The surface that the binder covered, on a bacterial response regulator receiver domain protein, consisted of a helical face and the loops beside it. The helix mixed acidic side chains with small and hydrophobic ones, and a neighbouring loop from later in the chain added both charged and nonpolar groups. The binder was a minibinder of 82 residues. Every structure described here was predicted, and every binding outcome was inferred from those models without any measurement.

Target sequence: MNTQSRLEGKRILVVDDEEDVLETLVALLDICRVTTATTFEEAEKLLKSRPFDMTILDIMGVKGYELLDIAKEKGVTAVMLTAHALTVNDTVKSFKKGAAFYVPKEKMANLPVYLEDVFEGIKKGKRFWWRWLDRMGPYYDERFGDEWRDKNKKFLEGLKYRV

Starting binder sequence: NEEEGGEQTEEDKEADRQLKRDYRRLLKEILAEGKRRGVDFANNPLYQKFLYALLSIPDKFTKKQRKQYYELLEEARRKILN

Co-folded model of the target and the binder:
């Protein structure tokens, strides 16, 4: 039985300006060693001074794209979280800036599953971008219609490097 | 009317804090129950609705919102934990 979670003991920095969101994420990730931050300055200091296996970054309230750049520089895997309105442009921008995964707020119940996927990809030395499309594609189809795939065909084809 | 836009009383603020605590407590109970039973509730529609409500808690609750949140809380407790 494969019950060993890839999350157990992982050091995760979660950054969001809403403490209620942080407390919820701490509960969802209770097998991890979670550190929280509510501001860009706090998160920047932590990323530069402590080791983390992953950071989960809110896009808007904490300068998430700037933190993504810092995480990339420090070799810390970053998962982006939408704080409010989901857009395809923010999704594409996040991945182009090196995010490992992008999670809309409505899909947070499955966050541990998405993080397992990310860590599996890291362990196997594979980019996991195609797994994101498998997980989120139908949701984006429903939310944005099929046109979003055509408008972003080049980006999506870049995600598919495994079958 | 100004009842929705008016200043919250300390009683209202405490009620809002208690509702948030009740939601977080139930989340922990659901997660613990899943571990005990070896069940992942992630795809359960009621759990998804409950978690989304918790992540969407407004800064201030109206009376209607507070009632709706407690109804969802009690439904989730009954149907997920029982």
């Amino acid at each position: 039985m494969n019950t060993q979670s890839r999350l157990e003991g992982k050091r995760i920095l979660v950054v969001d300006d809403e403490e209620d969101v942080l407390e919820t994420l701490v509960a969802l990730l209770d097998i991890c060693r979670v550190t929280t931050a509510t501001t860009f300055e706090e998160a920047e200091k932590l990323l530069k001074s402590r080791p983390f296996d992953m950071t989960i970054l809110d896009i808007m309230g904490v300068k998430g794209y700037e933190l993504l750049d810092i995480a990339k520089e420090k070799g810390v895997t970053a998962v982006m979280l939408t704080a409010h309105a989901l857009t395809v442009n923010d999704t594409v921008k996040s991945f182009k800036k090196g995010a490992a995964f992008y999670v809309p707020k409505e899909k947070m119940a499955n966050l541990p599953v998405y993080l397992e996927d990310v860590f599996e990809g890291i362990k196997k030395g594979k980019r996991f971008w195609w797994r994101w499309l498998d997980r989120m594609g139908p949701y984006y189809d429903e939310r944005f219609g099929d046109e979003w795939r055509d408008k972003n065909k080049k980006f999506l084809e870049g995600l598919k490097y495994r079958v | 009317n100004e009842e929705e836009g008016g200043e919250q009383t300390e009683e209202d603020k405490e009620a809002d804090r208690q509702l948030k605590r009740d939601y977080r407590r139930l989340l922990k109970e659901i997660l613990a129950e899943g571990k005990r039973r070896g069940v992942d509730f992630a795809n359960n529609p009621l759990y998804q609705k409950f978690l989304y409500a918790l992540l969407s808690i407004p800064d201030k609750f109206t009376k209607k919102q507070r009632k709706q949140y407690y109804e969802l809380l009690e439904e989730a407790r009954r149907k997920i934990l029982n």

In the starting model, binder helix 1 ran along the target helix from Asp20 to the loop residue Asp30. Binder helix 2 spanned the target's Val21, Thr24 and Leu28 and its loop from Lys105 to Ala109. Each variant was made from, and compared with, the best design up to that point, called the reference.

R24Y made predicted binding much weaker. In the reference, Arg24 on binder helix 1 formed salt bridges with target Asp20 and Glu23 and also lay against Glu23. With tyrosine there, the binder could not be placed reliably on the target. A rigid aromatic ring may have been a poor fit beside these acidic residues, and it could not replace the charge pairing.

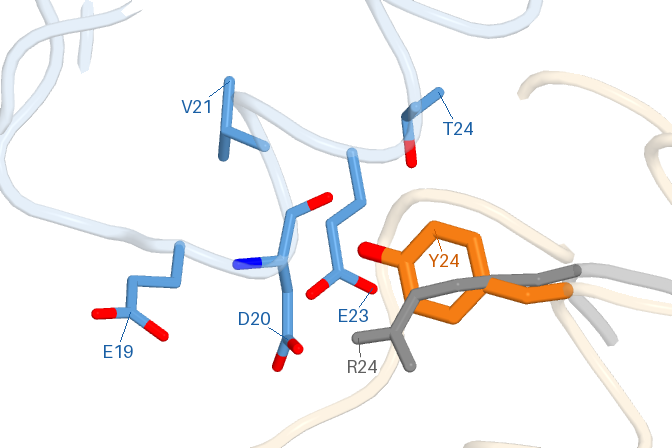
R24Y overlaid on the reference pose near target Asp20, Glu23 and Thr24, with the old side chain in gray, the new one in orange and the target's residues in blue. Here and below, any dashes link polar atoms that lie close in one sampled model; the text follows the consensus of the predictions, so the two can differ.

The L55Y variant was predicted to bind more weakly than the reference. Leu55, on binder helix 2, nestled among target Val21, Thr24 and Met108 and made a backbone hydrogen bond to Lys105. The variant gave no dependable model of the complex. Tyrosine is longer than leucine and ends in a polar hydroxyl, so it probably did not suit this largely nonpolar spot.

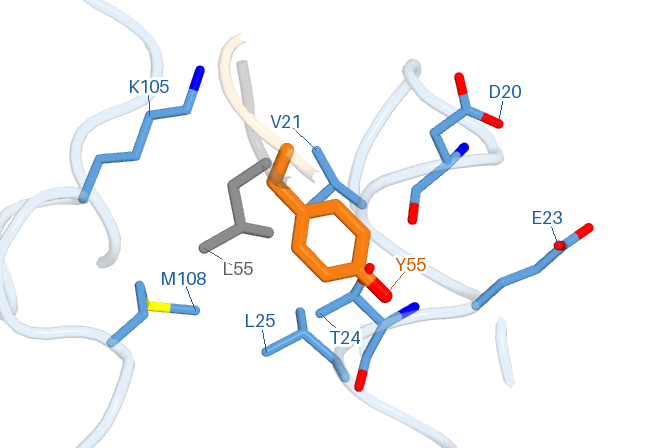
L55Y superimposed on the reference pose, with target residues including Val21, Thr24, Lys105 and Met108.

For Y52N against the reference, the computed advantage went to the reference by a wide margin. Tyr52 of binder helix 2 rested against Lys105 and Glu106 in the target loop, whereas the asparagine variant had no well-defined binding position. Lysine and glutamate have hydrocarbon stems that a ring can cover, and the short, polar asparagine presumably could not supply that surface.

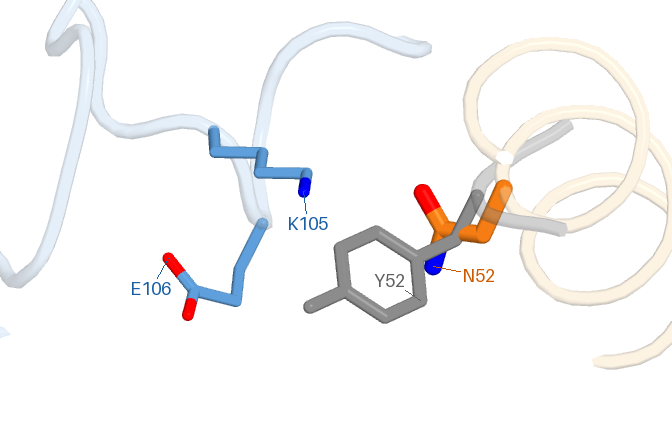
Y52N beside target Lys105 and Glu106.

Y47W weakened the modelled binding. Tyr47, also on binder helix 2, leaned on target Ala109. The tryptophan variant's placement was too uncertain for its contacts to be read. Since the side chain stayed aromatic, the larger ring system or the loss of the hydroxyl may have been responsible.

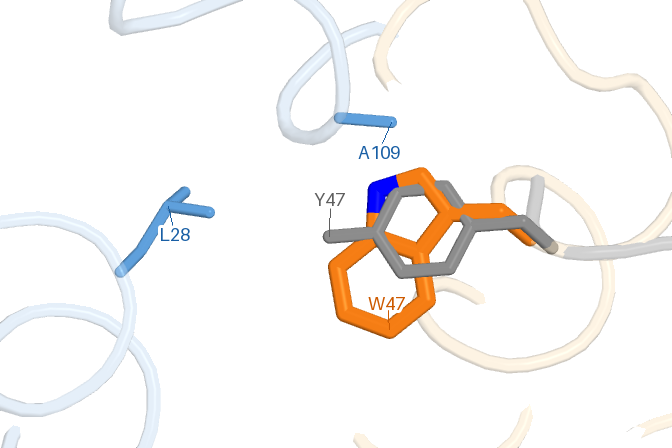
Y47W with target Leu28 and Ala109.

Set against the reference, the Y47T variant was also expected to bind less tightly. Threonine probably could not reach target Ala109 as Tyr47 had, although no trustworthy complex emerged to confirm this. Its branching at the beta carbon also tends to be unfavorable in a helix. With both a larger and a smaller residue falling short, tyrosine seemed a reasonable size for the position.

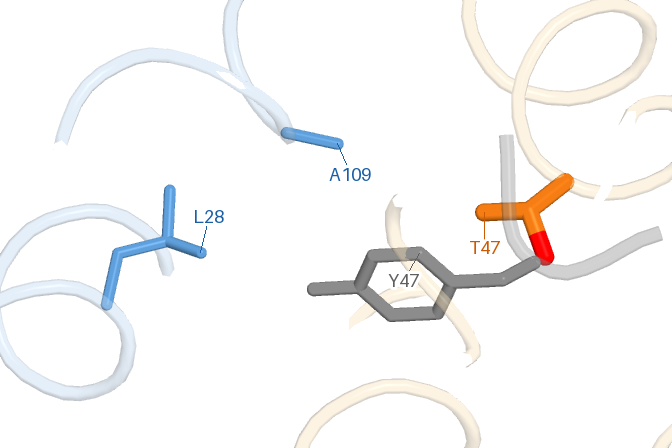
Y47T with target Leu28 and Ala109.

Between L31Y and the reference, predicted binding strongly favored the reference. Leu31 on binder helix 1 sat against target Ala27, and the tyrosine variant found no convincing arrangement on the target. An alanine lets a partner helix come very close, so a bulky ring opposite it could plausibly have held the helices apart.

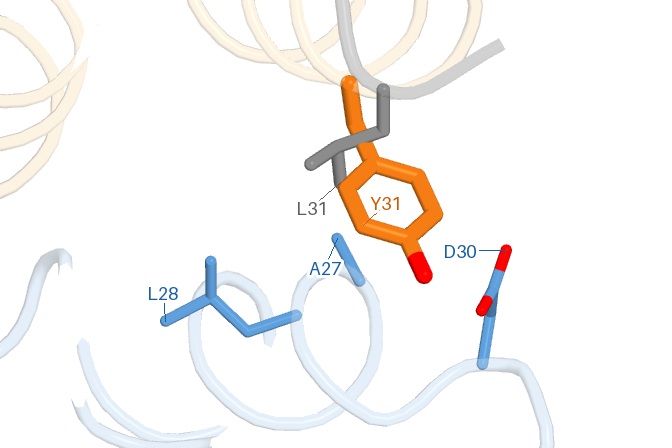
L31Y laid over the reference pose, with target Ala27, Leu28 and Asp30.

S56N made computed binding weaker. Ser56 on binder helix 2 only grazed target Lys105, yet the asparagine variant could not be positioned with confidence. So slight a contact did not explain the loss.

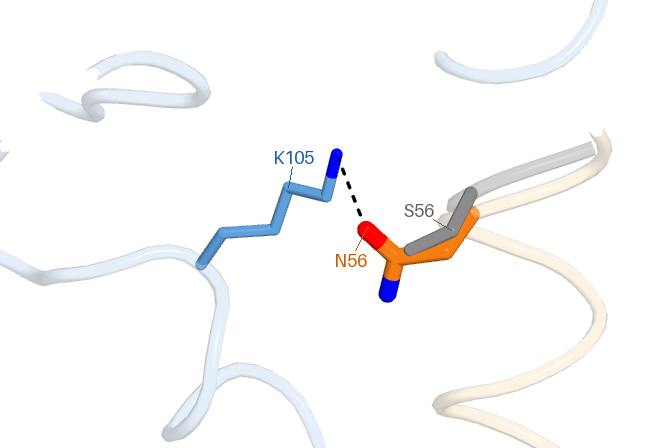
S56N next to target Lys105.

The R24Q variant was predicted to bind far more tightly than the reference. Arg24 on binder helix 1 had paired with target Asp20 and Glu23. Gln24 gave up those salt bridges but stayed against Glu23, and it formed hydrogen bonds to the target's Thr24 and to the backbone of Asp20. Elsewhere, binder Lys28 gained a salt bridge with target Glu23, and binder Leu31 came into contact with target Leu28.

The shorter, neutral amide may have let the helices settle together more closely while a neighbouring lysine took over the charge pairing. Tyrosine had removed the same charge with the opposite result, which suggested that glutamine's size and hydrogen bonding mattered more than its neutrality. R24Q was carried forward in the new reference.

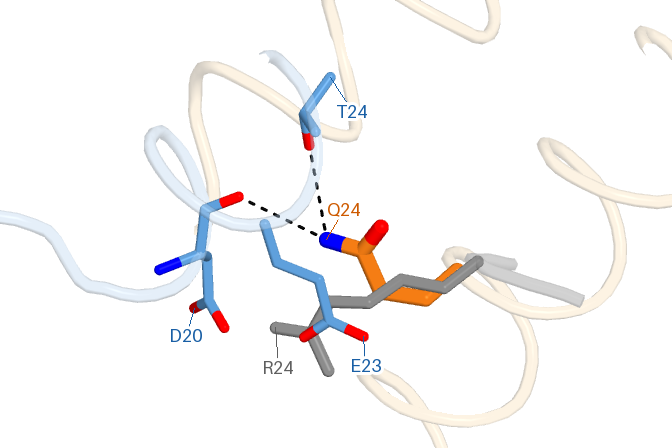
R24Q among target Asp20, Glu23 and Thr24.

For K20R against this reference, the predicted advantage lay with the variant. Lys20 on binder helix 1 had both pressed against target Asp20 and formed a salt bridge with it, and Arg20 kept just the salt bridge. Arginine's flat guanidinium group can meet a carboxylate with better hydrogen-bond geometry than lysine's amine, which may account for a gain that came without a new partner. K20R was kept, making the reference R24Q+K20R.

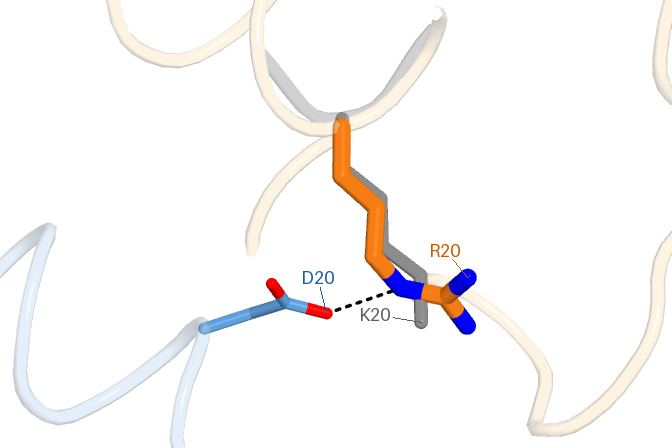
K20R with target Asp20.

D59K made the expected binding much weaker. Asp59, in the binder loop after helix 2, lay near the similarly charged target Glu18, so on charge alone a lysine might have helped. Instead, the variant had no reliable bound arrangement, a result the contacts did not account for. One possibility is that the aspartate helped to hold the shape of the binder's own loop, in a stretch already rich in lysine and arginine.

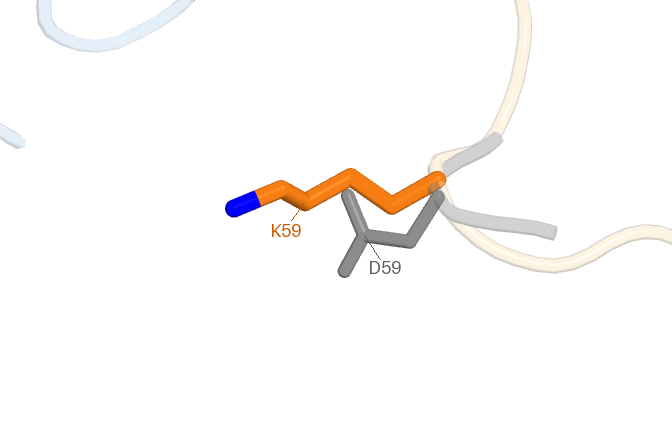
D59K on the binder, with no target residue near enough to be drawn.

Compared with the reference, the A42Q variant bound more weakly in the prediction. Ala42, in the loop between binder helices 1 and 2, sat against target Asn110, and Gln42 replaced that contact with a hydrogen bond to the same residue. A hydrogen bond at the rim of an interface competes with water and restrains a flexible side chain, so it may have been worth less than the close fit of alanine.

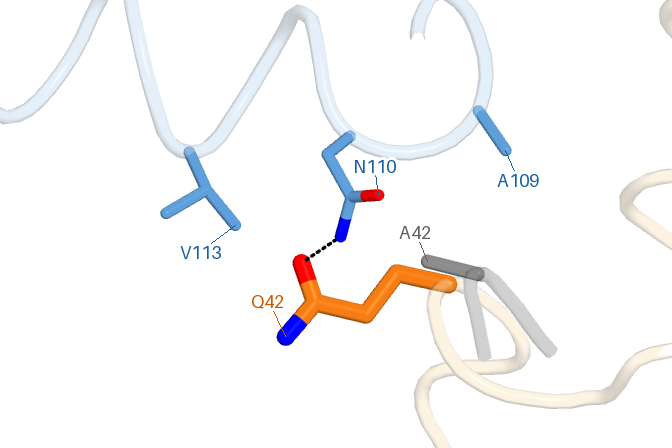
A42Q with target Ala109, Asn110 and Val113.

L54P versus the reference came out heavily in the reference's favor for modelled binding. Leu54 on binder helix 2 covered target Thr24, and the proline variant yielded no credible complex. Proline lacks the backbone amide hydrogen that a helix needs. Besides removing the leucine contact, it probably distorted the segment that presented binder Leu51, Tyr52 and Leu55.

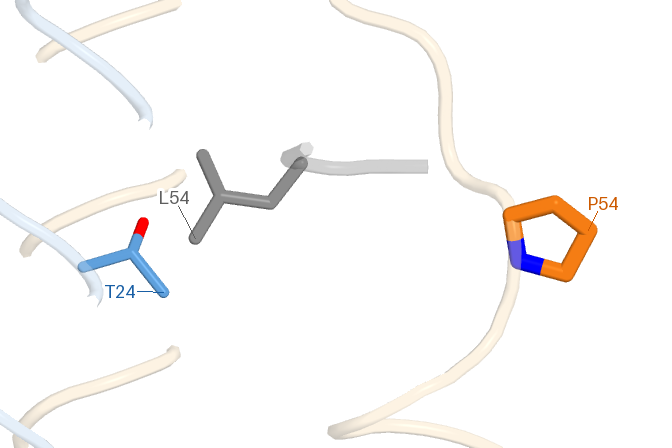
L54P placed on the reference pose, with target Thr24.

L51A sharply reduced predicted binding. In the reference, Leu51 on binder helix 2 was tucked against target Met108 and Ala109. With alanine there, the binder's position became uncertain. Alanine is well tolerated in helices, so the likeliest cause was the loss of hydrophobic bulk against the target loop.

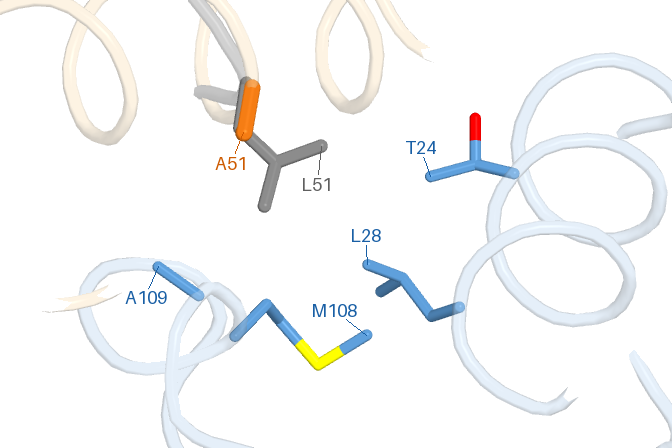
L51A overlaid on the reference pose, with target Thr24, Leu28, Met108 and Ala109.

The Y52K variant was computed to bind far more weakly than the reference. Binder Tyr52 still lay across target Lys105 and Glu106, and the lysine variant did not settle into a dependable pose. Although lysine could in principle pair with Glu106, it would also bring a positive charge near Lys105. Like asparagine at this position, it lacked a broad, flat surface, which was the simplest explanation for both losses.

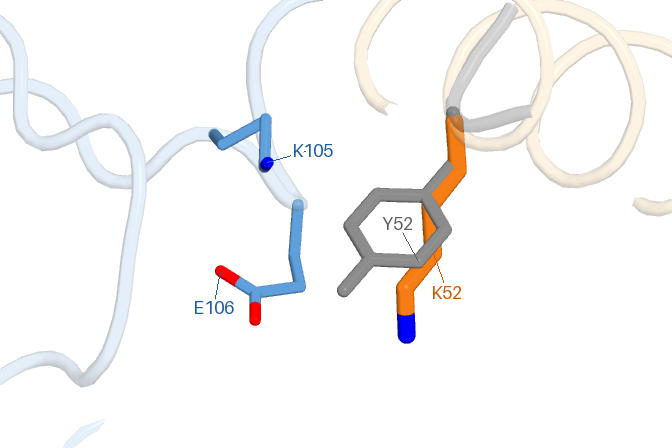
Y52K superimposed on the reference pose, with target Lys105 and Glu106.

Y52F against the reference was roughly a tie in predicted binding. Phe52 rested on target Lys105 and Glu106 just as the tyrosine had. Taken with the asparagine and lysine variants, this suggested that the aromatic ring did the work and the hydroxyl added little. The reference retained Tyr52.

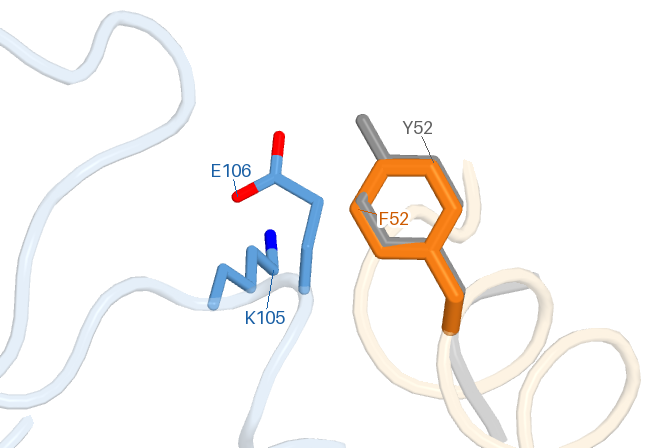
Y52F beside target Lys105 and Glu106.

I57F made predicted binding stronger. Ile57, in the binder loop just beyond helix 2, made only glancing contact with target Asp20, and the same was true of Phe57. The interface contacts therefore left the gain unexplained, though the larger ring might have steadied the loop within the binder. The substitution was carried forward, and the reference became R24Q+K20R+I57F.

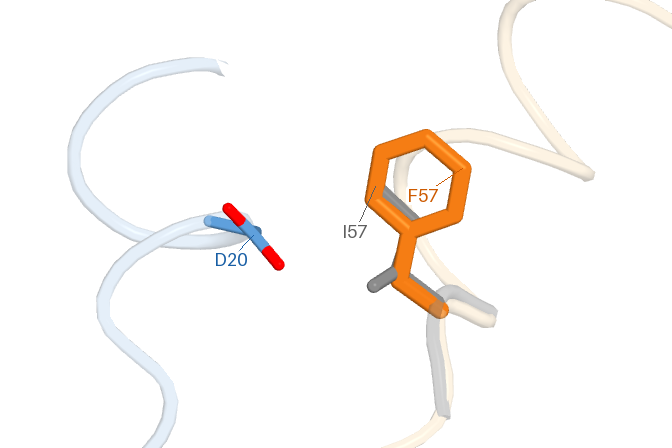
I57F near target Asp20.

Relative to that reference, the L27K variant was expected to bind much less tightly. Leu27 on binder helix 1 lay against target Thr24, and no reliable placement was found for the lysine variant. The substitution probably put a charge into the mostly nonpolar region between the helices, where shedding its surrounding water would be costly.

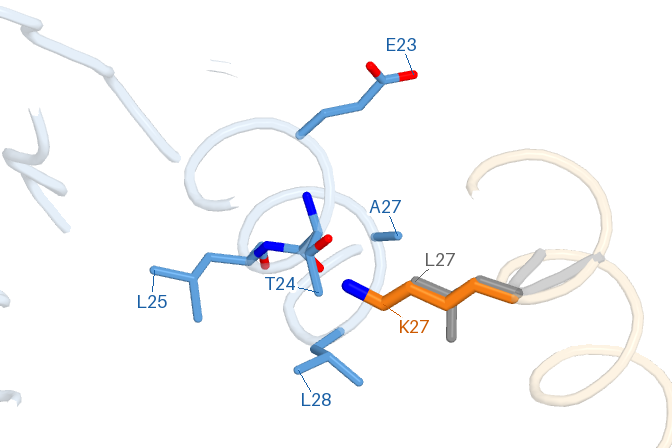
L27K laid over the reference pose, with target residues including Glu23, Thr24, Ala27 and Leu28.

The best design overall was K20R+R24Q+I57F. It was predicted to bind far better than the starting design, and its interface was modelled with confidence.

Final binder sequence: NEEEGGEQTEEDKEADRQLRRDYQRLLKEILAEGKRRGVDFANNPLYQKFLYALLSFPDKFTKKQRKQYYELLEEARRKILN

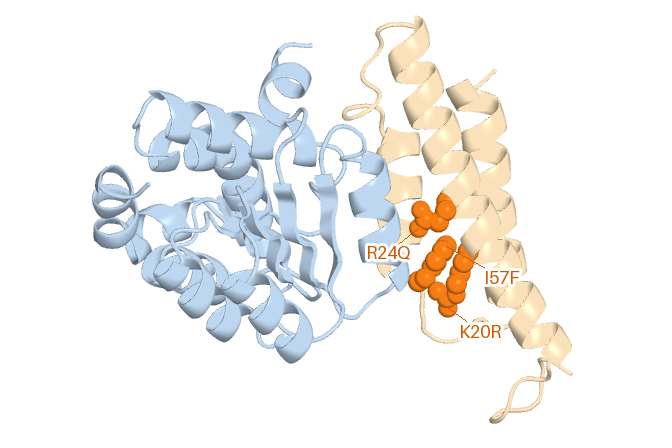
The whole final complex, with the target in pale blue, the binder in pale orange and the side chains that differ from the start as orange spheres.

Against this target, the predictions favored a closely fitted hydrophobic centre built from leucines. Binder Leu27 and Leu54 met target Thr24, Leu31 met Ala27 and Leu28, Leu51 met Met108 and Ala109, and Leu55 met Val21, Thr24 and Met108. Along the target loop, the models preferred an aromatic ring, either tyrosine or phenylalanine, at binder position 52, tyrosine at 47 and the small alanine at 42.

Along the target's acidic edge, the favored design paired binder Arg20, Lys28 and Lys35 with target Asp20, Glu23 and Asp30 respectively, although neither lysine was varied. Binder position 24 did much better with a neutral glutamine that hydrogen-bonded to the target helix than with another positive charge. The predictions also favored Ser56, Phe57 and Asp59 in the binder, for reasons the contacts did not reveal. They disfavored tyrosine at binder positions 24, 31 and 55, lysine in the nonpolar centre at 27, a shortened side chain at 51, loss of the ring at 52, and proline within helix 2 at 54.